Side-chain replacements in a minibinder against a bacterial cytidylyltransferase

The target was 2-C-methyl-D-erythritol 4-phosphate cytidylyltransferase from an Acholeplasmataceae bacterium, an enzyme of isoprenoid precursor synthesis. The site comprised a helix near the end of the chain and neighbouring loops, where hydrophobic side chains lay among charged ones.

Target sequence: MFDVVLLMAGRGTRTGLDYNKVLYKINNKPIFRYSLDTFLEIEECNRIVLVINPEEEAEIKSLISDVNLKKIKIVSGGNMRQDSVYNGIIECNSEVALIHDAARPLITKGIILNVYRKTLVYSAAVTAIKTIDTIKELRDGKLITLDREKLYNIQTPQGVNLDKFKNAHLKAKDEKFYSTDDVSLLEKYYNISPTIVEGSIYNFKVTTSFDLEIMKKLLEE

Starting minibinder sequence: MSVAEIERVIRRLEDLLADVERRYRAARARGENTDELEAQMRTVEHAIRAFRILREERREEERQ

Predicted starting complex, target first:
Amino acid sequence: MFDVVLLMAGRGTRTGLDYNKVLYKINNKPIFRYSLDTFLEIEECNRIVLVINPEEEAEIKSLISDVNLKKIKIVSGGNMRQDSVYNGIIECNSEVALIHDAARPLITKGIILNVYRKTLVYSAAVTAIKTIDTIKELRDGKLITLDREKLYNIQTPQGVNLDKFKNAHLKAKDEKFYSTDDVSLLEKYYNISPTIVEGSIYNFKVTTSFDLEIMKKLLEE
Amino acid sequence: MSVAEIERVIRRLEDLLADVERRYRAARARGENTDELEAQMRTVEHAIRAFRILREERREEERQ
């Protein structure tokens, strides 16, 4: 069994111009519901923790009114992604937790289950795809081409051993250490290197208004 | 995804690229800033390239 932390708060910006794109509807269905419904169809999925912007709570509750809420918990996000993840995992109680961006609506059951299974064996797994672009490092005013056969673009879900991950978060809080990705805390405090699970170019993250146009094209029919 | 499904996605993205290109040409003709439209074209071109790579991988799997 695994639990899910579904991150829906984004950056939590108050620019007034930002609309939370996970609430945008395609085919009369909010973006976040695409992945939520996929997780709800998986027998191995126990608890789903929705990490939200509290200002959006009433809207989100109305958008899940048709869902059996026995599996669902709602919590507020924190200031940083790492805090939002922590607020989610403290509501989890399975051996494995998966961390997923609600802005990735096209995640598949196959990838989710592969991340779960690899996490059971290796204590950490990440969804990733090989980089298809040429990547250059700027060093001392010169561009250095990196070997893209060794480069991956990280996606979600990311799978973690729940107890170790909770402890790693507590150690990070004590040290005031913030990481750029979820599983790096397990690398730092437990020397656990995540295994790679093959992702999909279909599993992209909606980050801009134009990404919604692309997502509509992927979802036509 | 099957090869046929991938091909349908590619065609839809090609149609989107054509639409963004048309918007770019209109904005250029009006002397408007085109930086965002140029970025959008690059984004769609990148997506098309990624799906063409996926299509070839699936074609190879179907031959085996």

The first helix of the 64-residue binder lay against target residues Phe210, Ile214 and Lys217 and reached Glu220 and Glu221. Its second helix also met Phe210, along with the target's Ile132, Asp133, Ile201, Tyr202 and Leu218. Throughout, residues numbered above 64 belong to the target and the rest to the binder.

All structures came from modelling, and effects on binding were predicted from them, not measured. Each trial made one replacement in the parent sequence, the best design up to that point, and was judged against it.

The first trial, A50Q, changed a second-helix alanine that rested on target Ile201. The modelled interface was essentially unchanged, and the replacement was not kept. Glutamine retained Ile201 and also reached Ile132, suggesting room for a longer side chain but little benefit from one.

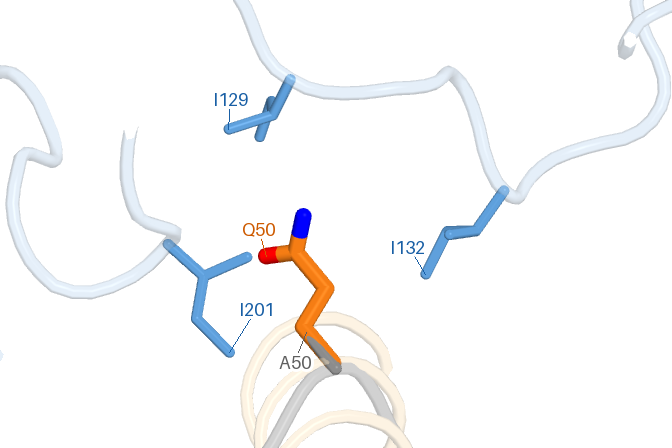
A50Q near target Ile129, Ile132 and Ile201, with the old side chain gray, the new one orange and target residues blue. Only one of the repeated predictions is pictured each time, with dashes for its possible hydrogen bonds; the text counts only contacts that most of the models share.

R49Y replaced a second-helix arginine that formed a salt bridge with target Asp133. The modelled interface deteriorated. Tyrosine lay against Ile132, while the binder's His46 and Ile53 lost their contacts with that residue. The ring probably sacrificed a charge pair only to occupy surface that was already covered.

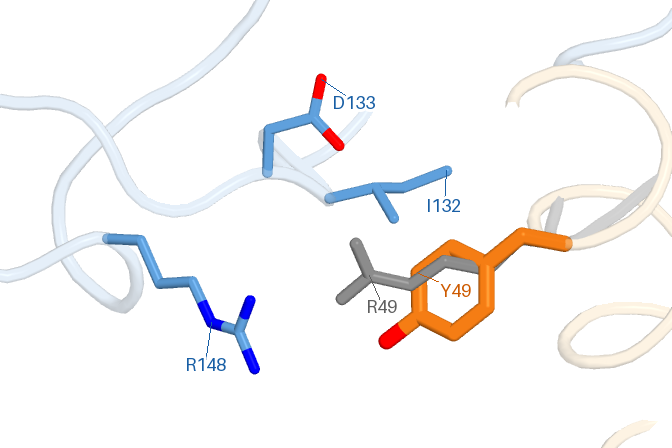
R49Y beside target Ile132, Asp133 and Arg148.

In the first helix, R12F replaced an arginine that lay against target Lys217 and Glu220, hydrogen-bonded to their backbones, and formed salt bridges with Glu220 and Glu221. A large deterioration of the modelled interface followed. Phenylalanine met Ile214, Lys217 and Leu218, and the binder shifted, gaining and losing contacts elsewhere. Hydrophobic packing apparently could not substitute for the arginine's polar anchoring.

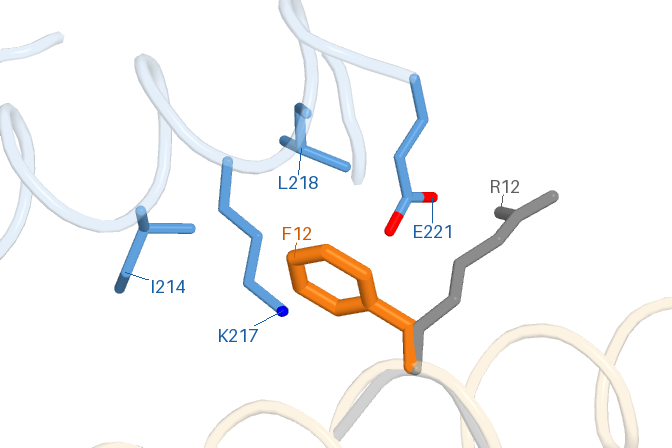
R12F with target Ile214, Lys217, Leu218 and Glu221, the old binder superimposed on the new pose.

Q40R altered a second-helix glutamine in contact with target Phe210. The modelled interface deteriorated sharply, and the binder could no longer be placed reliably. The added length or positive charge may have been responsible, but there were no dependable contacts to show how.

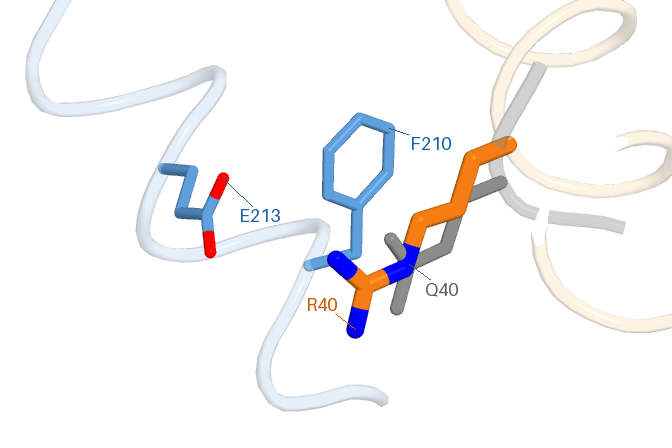
Q40R near target Phe210 and Glu213.

R49K returned to the arginine paired with target Asp133. The modelled interface held steady, and the parent sequence was retained. Lysine preserved the salt bridge, although it came close to the similarly charged target Arg148. Together with the tyrosine result, this suggested that positive charge was the useful property here.

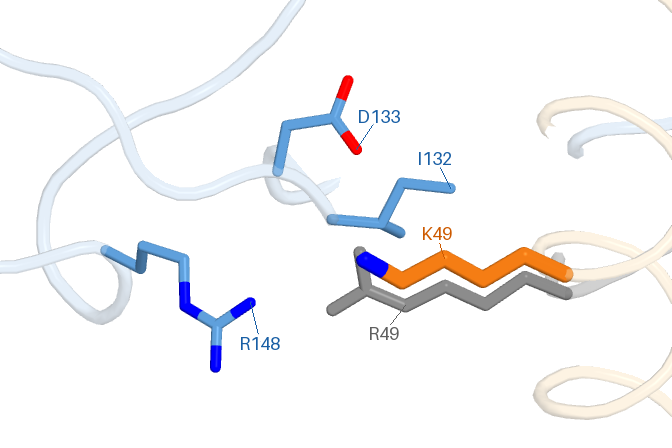
R49K beside target Ile132, Asp133 and Arg148.

R23E reversed the charge of a first-helix residue with no consistent target contact. It made no appreciable difference to the modelled interface and was set aside. Glutamate found no lasting partner either, as might be expected at a peripheral position.

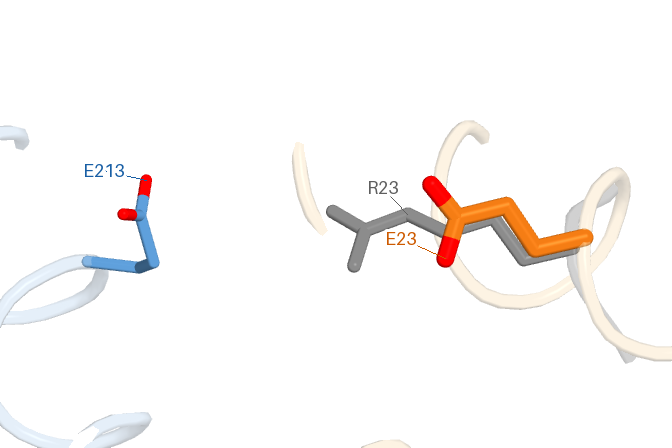
R23E shown with target Glu213.

A47F replaced a second-helix alanine that likewise had no consistent contact with the target. The modelled interface improved greatly, and this design became the parent sequence. Phenylalanine reached target Ile201, Phe204 and Ile214, while binder Leu16 gave up its contact with Ile214. The ring probably filled a hydrophobic space between the target's loop and helix that alanine had left vacant.

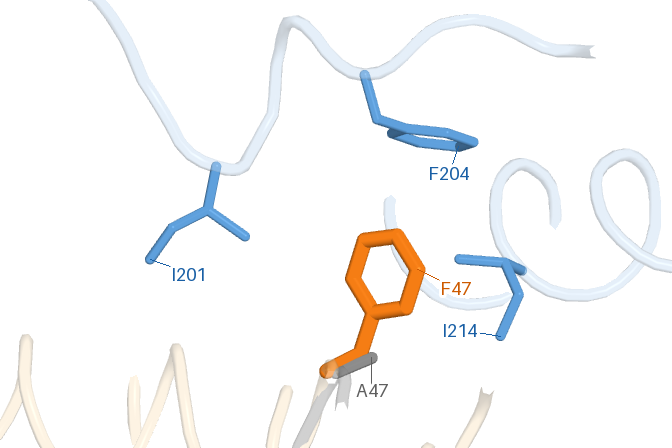
A47F among target Ile201, Phe204 and Ile214.

Further along the second helix, L54H exchanged a leucine lying against target Ile201. The modelled interface remained comparable, so leucine stayed. Histidine also touched Ile201, although binder Phe47 ceased to do so. The position appeared to tolerate a more polar side chain.

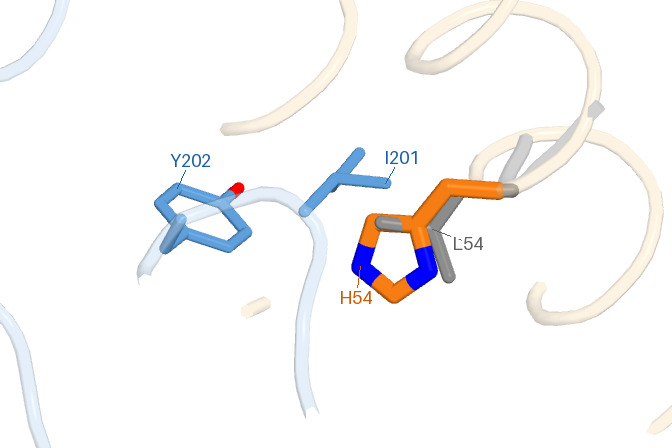
L54H beside target Ile201 and Tyr202.

F47K replaced the ring that contacted target Ile201, Phe204 and Ile214. There was little net change in the modelled interface, and phenylalanine was retained. Lysine touched only Ile214, while the binder's Arg12 and Leu13 took over contact with Leu218 from Phe51. Its long aliphatic stem and these adjustments may have compensated for the missing ring.

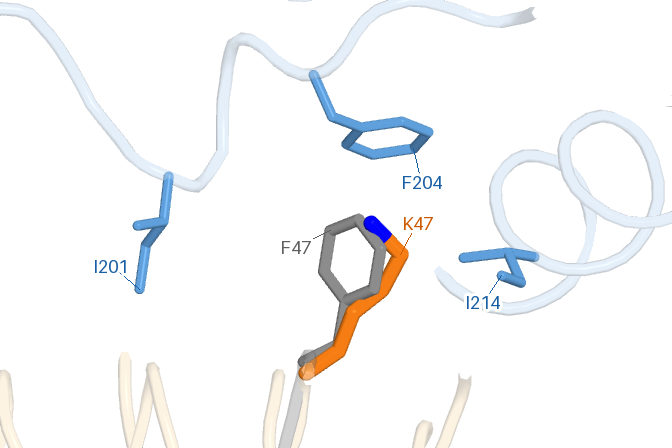
F47K among target Ile201, Phe204 and Ile214.

F51W enlarged a second-helix aromatic residue seated against target Ile201, Tyr202 and Leu218. The modelled interface deteriorated. Tryptophan kept the same partners, but binder Phe47 lost Ile201, and a new salt bridge between binder Arg23 and target Glu213 did not make up the difference. The larger ring may have disturbed the packing beside it.

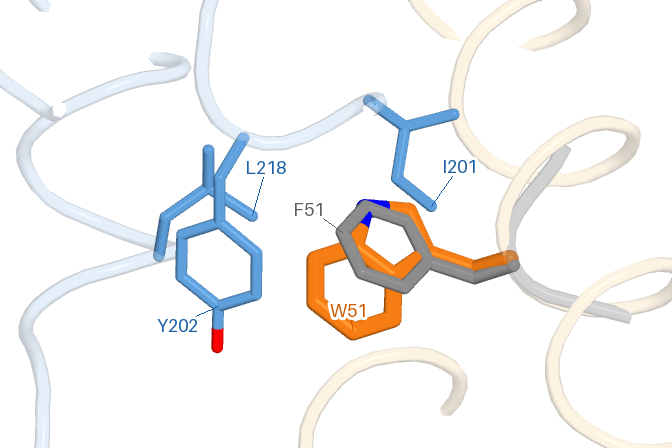
F51W against target Ile201, Tyr202 and Leu218.

Q40E put an acid in place of the glutamine touching target Phe210. The modelled interface neither improved nor deteriorated appreciably, and the parent sequence stood. Glutamate, nearly identical in shape, maintained the contact, so the earlier difficulty with arginine seemed not to reflect an intolerance of all charge.

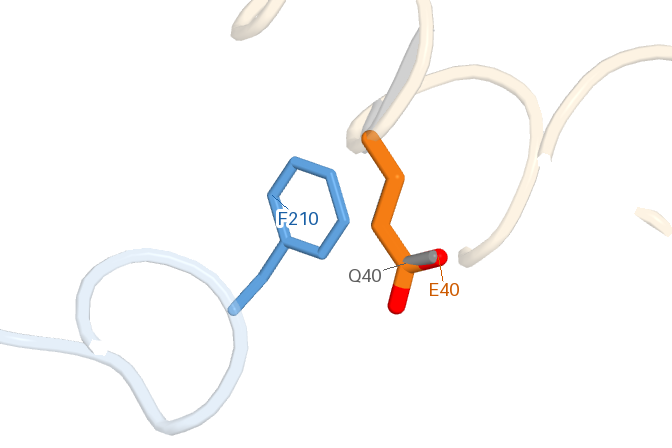
Q40E beside target Phe210.

One helical turn away, V44A shortened another residue in contact with target Phe210. The modelled interface improved, and the replacement joined A47F in the parent sequence. Alanine still touched Phe210, and binder Leu16 gained a contact with target Glu213. A smaller side chain may have let the helices settle together, and alanine's greater preference for helices could also have helped.

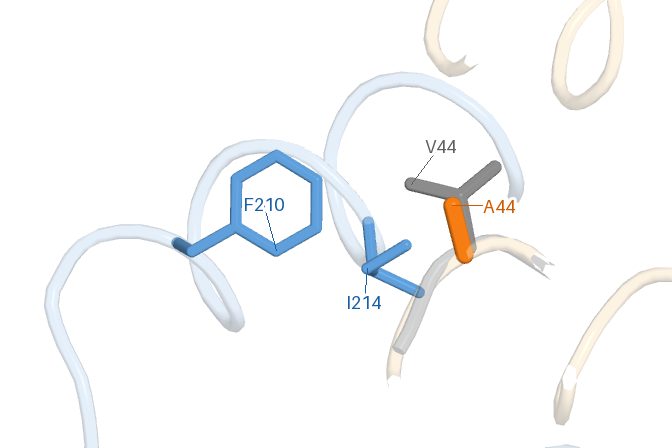
V44A near target Phe210 and Ile214.

L16Y changed the first-helix leucine that now met target Phe210, Glu213 and Lys217. The modelled interface deteriorated severely, leaving no trustworthy bound arrangement. Tyrosine was plausibly too bulky to fit against the target helix, though no contacts were available to confirm this.

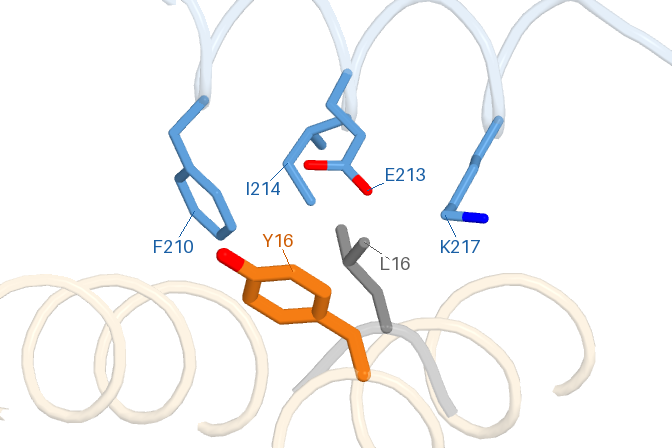
L16Y with target Phe210, Glu213, Ile214 and Lys217.

L54H was then tried in the parent sequence containing Ala44, where the leucine still rested on target Ile201. Again the modelled interface was much the same, and the replacement was not adopted. Histidine kept Ile201 and added both packing and a hydrogen bond with Tyr202, a gain perhaps offset by the cost of removing water from polar groups.

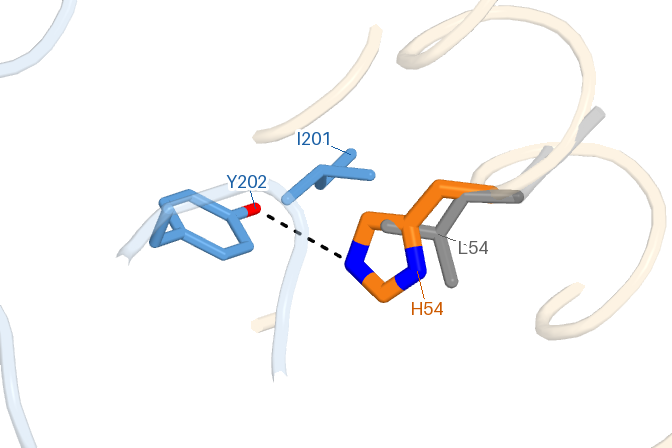
L54H in the Ala44 background, beside target Ile201 and Tyr202.

F47A restored the original alanine in place of the ring spanning target Ile201, Phe204 and Ile214. The result was a large deterioration of the modelled interface. Alanine only grazed Ile214, with which binder Leu16 regained contact. This reversal supported the view that the space needed filling, whether position 44 held valine or alanine.

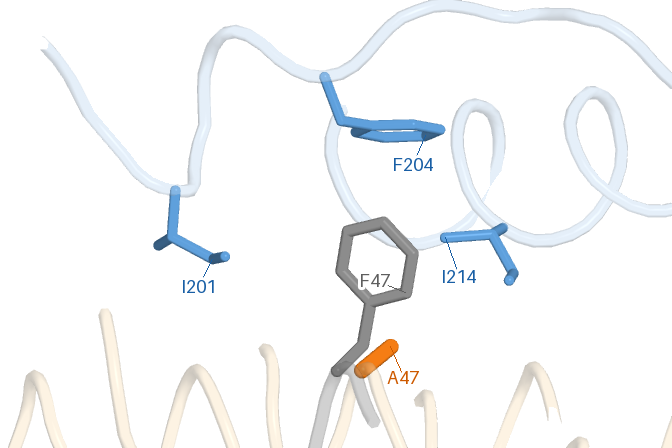
F47A among target Ile201, Phe204 and Ile214.

H46P replaced a second-helix histidine that leaned on target Ile132 and hydrogen-bonded to Asp133. The modelled interface deteriorated. Proline made only marginal contact with Asp133, and the adjacent binder Phe47 lost Ile201. Besides removing the histidine's interactions, proline may have distorted the helix, since it cannot donate a backbone hydrogen bond.

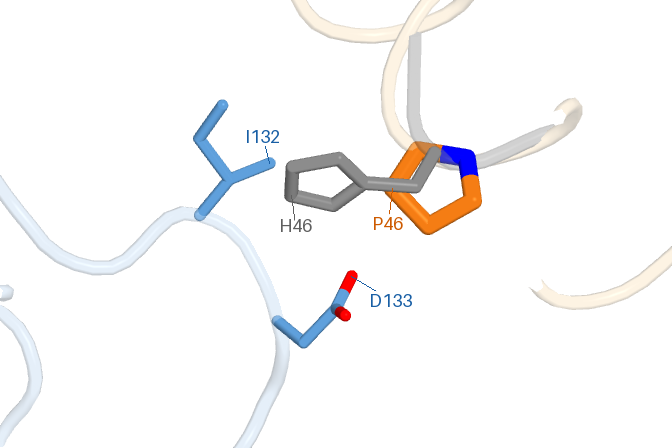
H46P beside target Ile132 and Asp133.

R12D reversed the charge of the arginine that bonded to the backbones of target Lys217 and Glu220 and paired with the Glu220 side chain. Here too the modelled interface deteriorated. Aspartate touched Lys217 but placed its negative charge near Glu220, and binder Leu16 lost Glu213 and Lys217. Binder Arg8 picked up a hydrogen bond to the Lys217 backbone, apparently too little to counter the repulsion and lost anchoring.

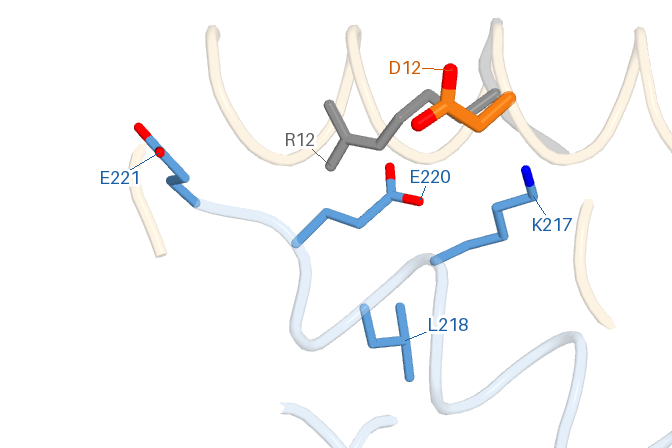
R12D near target Lys217, Leu218, Glu220 and Glu221.

F47L substituted a branched aliphatic side chain for the ring contacting target Ile201, Phe204 and Ile214. This caused the modelled interface to deteriorate. Leucine reached only Ile214, while binder Phe51 lost Leu218 and Arg12 lost its hydrogen bond to Lys217. Hydrophobicity alone thus seemed insufficient, and reach may have mattered. The contacts did not explain why lysine, which also touched only Ile214, had been tolerated, although it was tested before V44A.

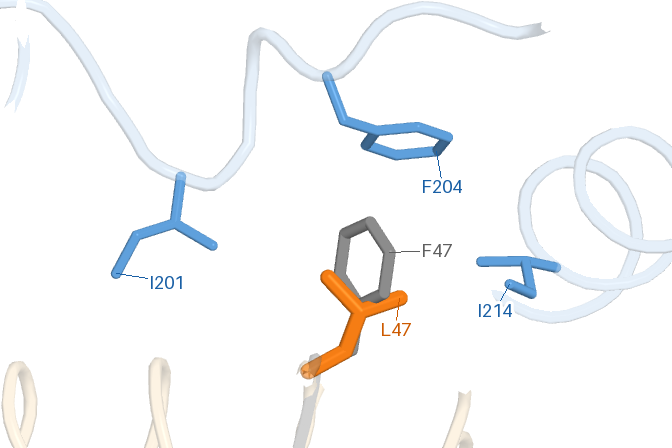
F47L among target Ile201, Phe204 and Ile214.

The best design overall was A47F+V44A. Its modelled interface was predicted with confidence and was greatly improved over that of the starting design.

Final sequence: MSVAEIERVIRRLEDLLADVERRYRAARARGENTDELEAQMRTAEHFIRAFRILREERREEERQ

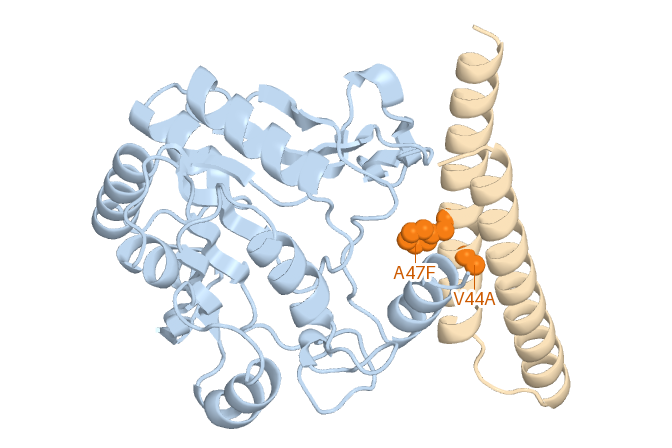
The final complex, with the target pale blue, the binder pale orange and the side chains introduced by A47F+V44A as orange spheres.

Taken together, the predictions favored a closely fitted hydrophobic centre with polar anchors on either side. At the centre, binder position 47 was best served by phenylalanine reaching target Ile201, Phe204 and Ile214, although lysine was comparable in one background. Phenylalanine was preferred to tryptophan at 51. Around target Phe210, the predictions favored alanine at 44, leucine at 16, and glutamine or glutamate at 40. The preferred anchors were arginine at 12 for the target's Lys217 backbone and Glu220, and histidine at 46 with a positive residue at 49 for Asp133.

Binder positions 23, 50 and 54 accepted the replacements tried without predicted benefit, even when contacts were added. The changes to avoid, according to the predictions, were larger side chains at 16, 40 and 51, alanine or leucine at 47, proline at 46, and loss of the positive charge at 12 or 49.